Mutating a minibinder against a Streptomyces DUF4232 protein

The binder covers a patch of the target where a short helix and several loops border exposed strands, mixing hydrophobic side chains with charged ones. The target is a DUF4232 domain-containing protein from Streptomyces, possibly just one domain of it, and the binder is a 67-residue helical minibinder that meets it with helices 1 and 2. All structures and binding effects described here are computed, and none is measured.

Target sequence: TTEGRGRPPCRPANHLAKITEAPHSAGHHHYRVTLTAPRGYASCTLAGSPVDVRFSRDGKDSGLRAGRYGKQGHKVVLKYGHPVHFDIQVPTDARQVRADEVGFTLRAPGGEIPGTSFADGKLRVARGTLVGPVRAG

Starting binder sequence: LQEVMFEIQDVIVEMERSGLKSLARQFYSMMRSLLKFYMENPEKEEKIKEMARGLLEYAKEELKKAQ

Structure prediction before any mutation:
Amino acid sequence: TTEGRGRPPCRPANHLAKITEAPHSAGHHHYRVTLTAPRGYASCTLAGSPVDVRFSRDGKDSGLRAGRYGKQGHKVVLKYGHPVHFDIQVPTDARQVRADEVGFTLRAPGGEIPGTSFADGKLRVARGTLVGPVRAG
Amino acid sequence: LQEVMFEIQDVIVEMERSGLKSLARQFYSMMRSLLKFYMENPEKEEKIKEMARGLLEYAKEELKKAQ
């Protein structure tokens, strides 16, 4: 049979994720988490902001968690050559904690995707940090 | 390669569901490193498949020990 007639959800093993700094705005530091798919993998689907977002440094959880912002229902497709991303907004008026890794649970139209995804990169986070919905690009 | 990597990820998810979060974290790191190596060296796919099969067996062994 042709199981998975629609695109499957993007599992943690479907991608690598990297954190990069984005242009600063008034009141927020901005970071981008970009997910890239390996060559030869089938395309997969994501929707909305990740949940269970946590920040660690040298393997130690900071205790900070992110909320989410933006529209949660838009479907995007990840495939080789067509990365996707979500953004992290960090308030500048709260105490900053350094981190080198973000752990998160991705979502698809059908709900949370089992497993944990990790993005590597240096960032500073604070209470009130928010993550946006996954978008193409 | 995708299929073996999904098998590894399934074992790691079981580690998480069994409360073995530290063990799961270690295997997520190894899985990500292997995937990174593939993305940088796709011509080595067959060797990487063998490495992935080894990692899968290692994950299964460690899960069994911890249960």
């Amino acid at each position: 049979t042709t199981e998975g007639r629609g695109r499957p959800p993007c599992r943690p093993a479907n991608h690598l994720a990297k954190i990069t700094e984005a242009p600063h705005s008034a009141g927020h530091h901005h970071y981008r988490v970009t997910l890239t798919a390996p060559r030869g993998y089938a395309s997969c689907t994501l929707a909305g902001s990740p949940v269970d977002v946590r920040f660690s440094r040298d393997g130690k959880d900071s205790g900070l968690r992110a909320g989410r912002y933006g529209k949660q229902g838009h479907k995007v497709v990840l495939k080789y050559g067509h990365p996707v991303h979500f953004d992290i907004q960090v308030p500048t008026d709260a105490r900053q904690v350094r981190a080198d890794e973000v752990g998160f649970t991705l979502r698809a139209p059908g709900g949370e995707i089992p497993g944990t995804s990790f993005a590597d990169g240096k960032l500073r986070v604070a209470r009130g940090t928010l993550v946006g919905p996954v978008r193409a690009g | 390669l995708q299929e073996v990597m999904f098998e590894i990820q399934d074992v790691i998810v079981e580690m998480e569901r069994s409360g073995l979060k530290s063990l799961a974290r270690q295997f997520y790191s190894m899985m990500r490193s292997l995937l990174k190596f593939y993305m940088e060296n796709p011509e080595k796919e067959e060797k990487i498949k063998e490495m992935a099969r080894g990692l899968l067996e290692y994950a299964k062994e460690e899960l069994k020990k911890a249960q």

Each variant is made from the running best, initially the starting design. Mutations always refer to the binder.

1. Gln2Lys changes a helix 1 residue that rests against target Tyr41 and hydrogen-bonds to the backbone of target Ala42. Compared with the running best, this binder shows essentially no change in predicted affinity. Lysine keeps the Tyr41 contact without the hydrogen bond, suggesting that the bond contributes little. The starting design stays.

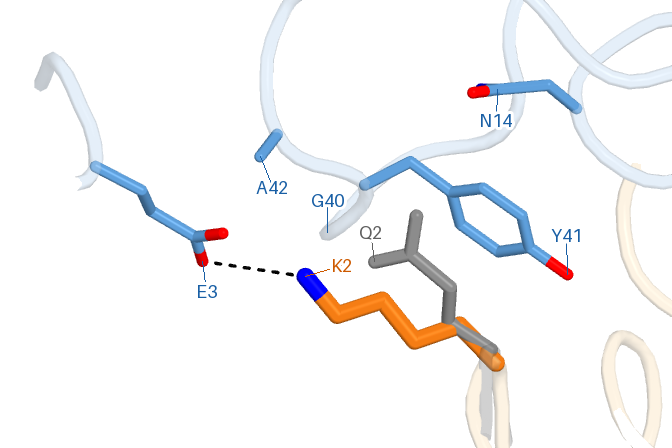
Gln2Lys near target Tyr41 and Ala42, with the old side chain gray, the new one orange and target residues blue. These views use one predicted model apiece and draw its polar contacts as dashes; only those that persist from model to model count as bonds in the text.

2. Leu35Arg replaces a helix 2 leucine nestled against target His15, Leu16 and Pro38. The binder with this mutation is predicted to underperform the running best. Arginine touches target Ala13 and Leu16 and hydrogen-bonds to the His15 backbone, but loses Pro38. A long, charged side chain probably fits this largely nonpolar spot less well than leucine.

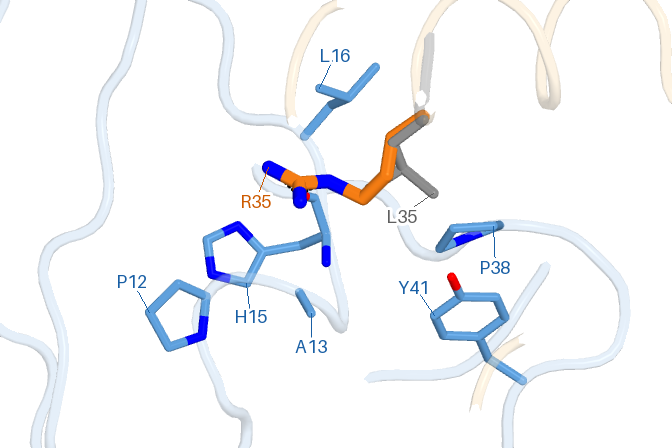
Leu35Arg beside target Ala13, His15, Leu16 and Pro38.

3. Leu35Gly+Met39Leu alters that same leucine and the methionine a turn along, which contacts target Leu16, Thr36 and Pro38. This variant probably binds less strongly, according to the prediction. Gly35 only grazes target Leu16, and Leu39 reaches Leu16 alone. Lost hydrophobic packing is a likely cause, and glycine may also weaken the helix, but the mutations' effects cannot be separated.

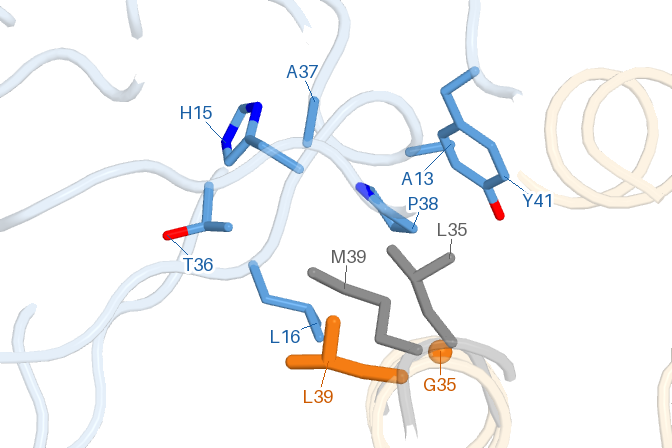
Leu35Gly+Met39Leu near target His15, Leu16, Thr36 and Pro38.

4. Phe6Trp enlarges a helix 1 ring lying against target Arg11, Ala13 and Asn14. In summary, the prediction is a neutral change. Tryptophan contacts target Pro8, Arg11 and Asn14, with a hydrogen bond to Asn14 and a backbone hydrogen bond involving Arg11. These additions may merely repay the cost of accommodating a larger ring, and the mutation is not kept.

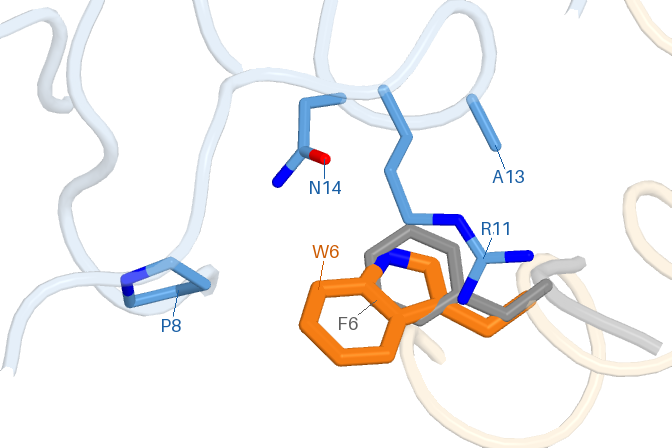
Phe6Trp among target Pro8, Arg11, Ala13 and Asn14.

5. Met39Trp puts an aromatic ring in place of the methionine covering target Leu16, Thr36 and Pro38. Against the running best, the variant loses on predicted affinity. Tryptophan retains those partners and adds target Ala37, so lost contacts do not explain the result. Flexible methionine may follow this surface better than a rigid ring.

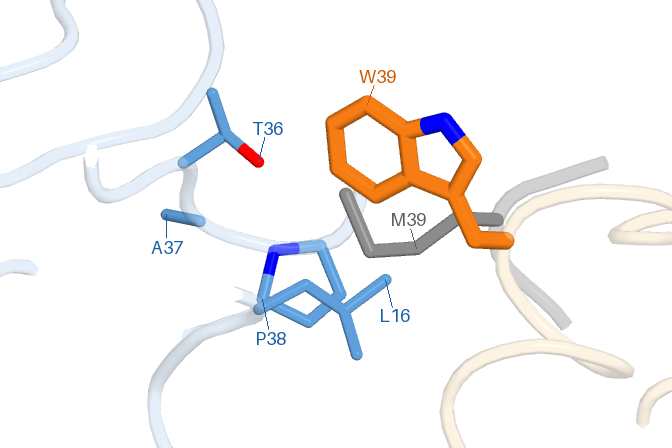
Met39Trp facing target Leu16, Thr36, Ala37 and Pro38.

6. Lys36Tyr replaces a helix 2 lysine that leans on target Leu16. Relative to the running best, this binder shows a loss of computed affinity. Tyrosine still touches Leu16, but binder Leu35 loses its contact with target His15. The ring may disturb neighboring packing, or the positive charge may have been useful near target Asp120.

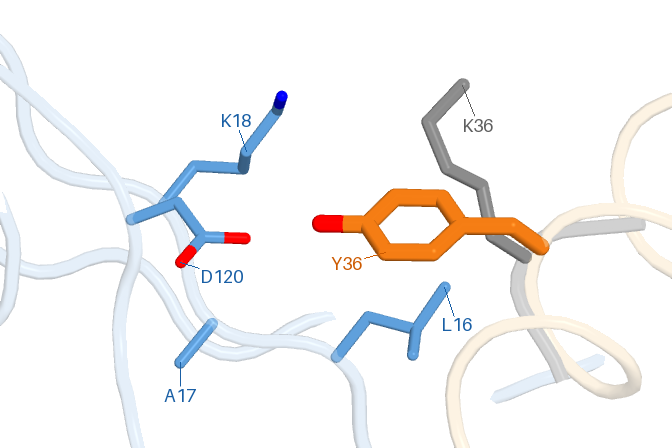
Lys36Tyr near target Leu16, Lys18 and Asp120.

7. Met5Leu+Met39Phe changes a helix 1 methionine that just brushes target Ala13 and Tyr41, along with the methionine over target Leu16, Thr36 and Pro38. The resulting binder is expected to fall short of the running best. Leu5 remains peripheral, while Phe39 adds target Ala37, as tryptophan did. This fits a poor tolerance for rings at position 39, although Met5Leu could contribute.

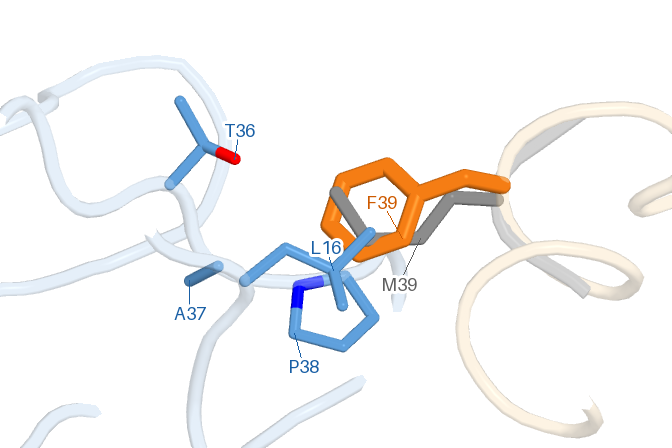
Met39Phe with target Leu16, Thr36, Ala37 and Pro38.

8. Phe6Ile+Tyr28Phe changes the ring beside target Arg11, Ala13 and Asn14, plus a helix 2 tyrosine that contacts target Gly115, Thr116 and Phe118 and hydrogen-bonds to the Thr116 backbone. The model suggests that this variant binds more weakly. Ile6 makes only glancing contact, and Phe28 lies against target Pro12, Ser117 and Phe118 without that hydrogen bond. The tyrosine hydroxyl may hold the ring in place, but neither mutation is tested alone.

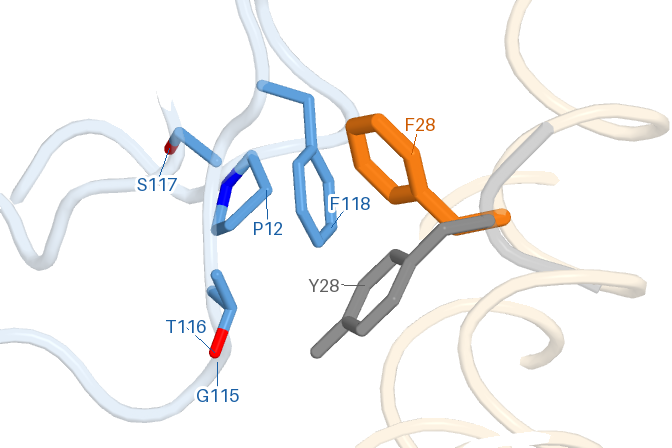
Tyr28Phe near target Pro12, Gly115, Thr116, Ser117 and Phe118.

9. Gln2Leu returns to the glutamine that touches target Tyr41 and bonds to the Ala42 backbone. The predicted change amounts to a neutral one. Like lysine, leucine keeps Tyr41 and forgoes the hydrogen bond, so this position appears tolerant of quite different chemistry. The starting design remains the running best.

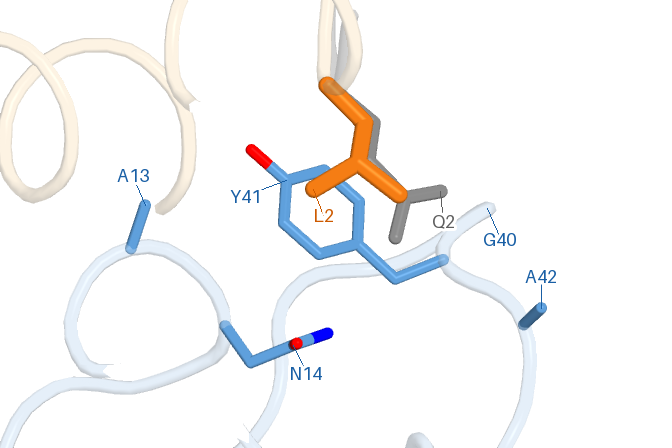
Gln2Leu next to target Tyr41 and Ala42.

10. Gln9Trp replaces a helix 1 glutamine lying against target Arg11 and Pro12. Against the running best, the variant loses on modelled affinity. Tryptophan leaves Arg11 and spreads across target Pro12, Ala13, Gly115 and Thr116. Its bulk may crowd this spot, covering backbone groups that a small polar side chain would suit better.

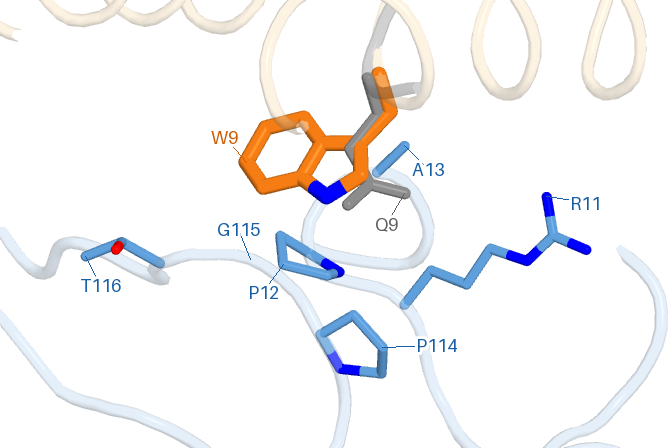
Gln9Trp among target Arg11, Pro12, Ala13, Gly115 and Thr116.

11. Lys21Leu+Lys44Leu replaces lysines in helix 2 and a loop, neither in steady contact with the target. Compared with the running best, this binder shows a gain in predicted affinity, and both mutations are carried forward. The leucines also lack steady target contacts, though binder Val13 now meets target Pro114. The effect is presumably indirect, perhaps through the binder's fold or reduced positive charge, and neither mutation can be credited individually.

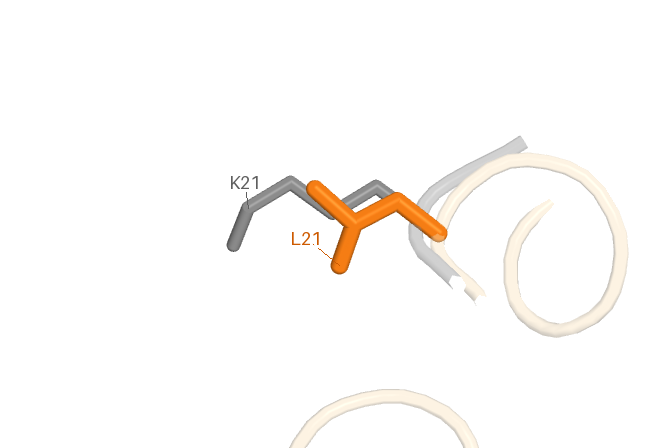
Lys21Leu, with no target residue close enough to be drawn.

12. Gln2Asn+Asp10Thr shortens the glutamine at target Tyr41 and Ala42 and replaces a helix 1 aspartate that forms a salt bridge with target Arg11. This binder is predicted to underperform the new running best. Asn2 keeps only Tyr41, Thr10 has no lasting partner, and binder Val13 loses target Pro114. Since position 2 tolerated other changes, the broken salt bridge is the likelier cause, though it is not isolated.

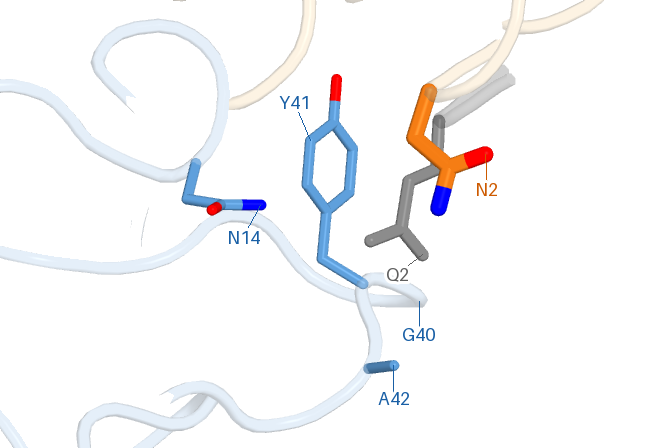
Gln2Asn beside target Tyr41 and Ala42.

13. Phe37Leu+Ala66Arg alters residues in helices 2 and 3 that have no consistent target contact. By the prediction, the variant probably binds about as strongly. Both replacements also stay out of the interface, which plausibly accounts for the tie, and neither is kept.

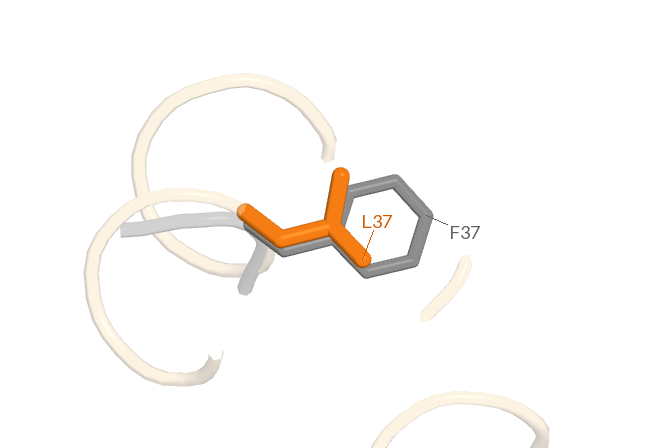
Phe37Leu, with no target residue near enough to show.

14. Glu16Lys+Arg32Gln changes a helix 1 glutamate hydrogen-bonded to target Thr116 and a helix 2 arginine that lies on target Leu16 and Phe118 and forms salt bridges with Glu101 and Asp120. The computed result is a large setback. Lys16 still bonds to Thr116. Gln32 keeps target Leu16 and bonds to the His15 backbone, but loses Phe118 and the salt bridges, while binder Tyr28 lets go of Thr116. Leaving the target's acidic residues unpaired is a likely cause, although the charge reversal at binder position 16 may also matter.

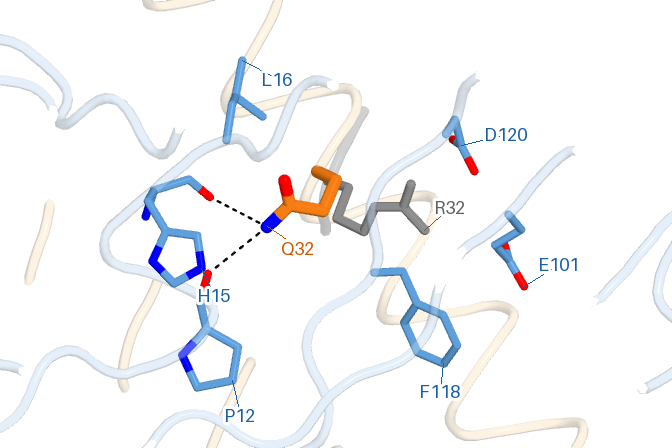
Arg32Gln near target His15, Leu16, Glu101, Phe118 and Asp120.

15. Phe6Ala removes the ring that covers target Arg11, Ala13 and Asn14. Against the running best, the variant wins on predicted affinity and takes its place. Alanine only skims Arg11, but binder Gln9 gains a hydrogen bond to the target's Ala13 backbone. Removing bulk may let helix 1 settle more favorably, and alanine suits helices well. That bond also appeared in the unfavorable Phe6Ile+Tyr28Phe variant, so it alone does not ensure a gain.

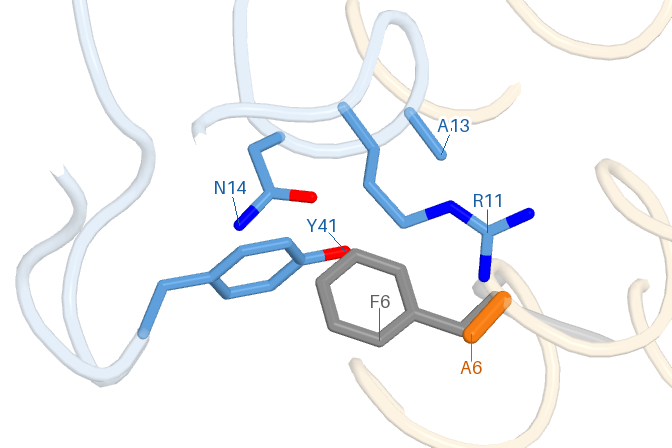
Phe6Ala beside target Arg11, Ala13, Asn14 and Tyr41.

16. Gln9Asn shortens the glutamine that now touches target Arg11 and Pro12 and hydrogen-bonds to the Ala13 backbone. In comparison to the running best, this binder shows higher predicted affinity, and the mutation is kept. Asparagine preserves those interactions and also rests against Ala13, while binder Met31 gains target Pro12. A shorter amide probably allows a snugger fit, consistent with tryptophan's poor showing here.

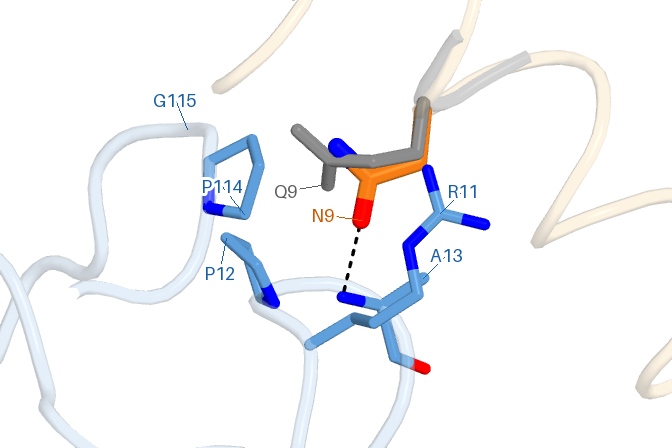
Gln9Asn among target Arg11, Pro12, Ala13, Pro114 and Gly115.

The overall best design carries Phe6Ala+Gln9Asn+Lys21Leu+Lys44Leu. It is predicted to bind far better than the starting design, and its interface is modelled with confidence.

Final binder sequence: LQEVMAEINDVIVEMERSGLLSLARQFYSMMRSLLKFYMENPELEEKIKEMARGLLEYAKEELKKAQ

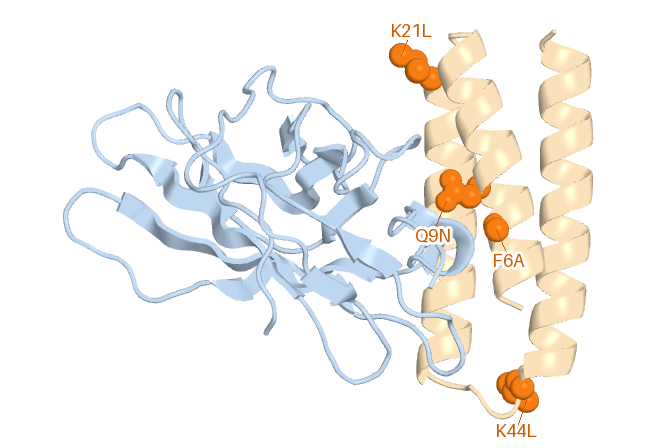
The whole final complex, with the target pale blue, the binder pale orange and side chains that differ from the start as orange spheres.

The predictions favor a binder whose helix 2 covers the target's Leu16 and Pro38 with aliphatic side chains: leucine at 35 and methionine at 39, with lysine at 36 alongside. They also favor keeping Arg32 against target Glu101 and Asp120, Tyr28 at target Thr116 and Phe118, and Asp10 opposite target Arg11, although these were changed only in paired mutations. Near target Arg11 to Asn14, helix 1 does best with small side chains: alanine at 6 and asparagine at 9. Position 2 is permissive, and the leucine pair at 21 and 44 appears to help from outside the interface. The changes to avoid, by these predictions, are large rings at 9, 36 and 39, arginine at 35, and combinations that strip away the hydrophobic packing or salt bridges.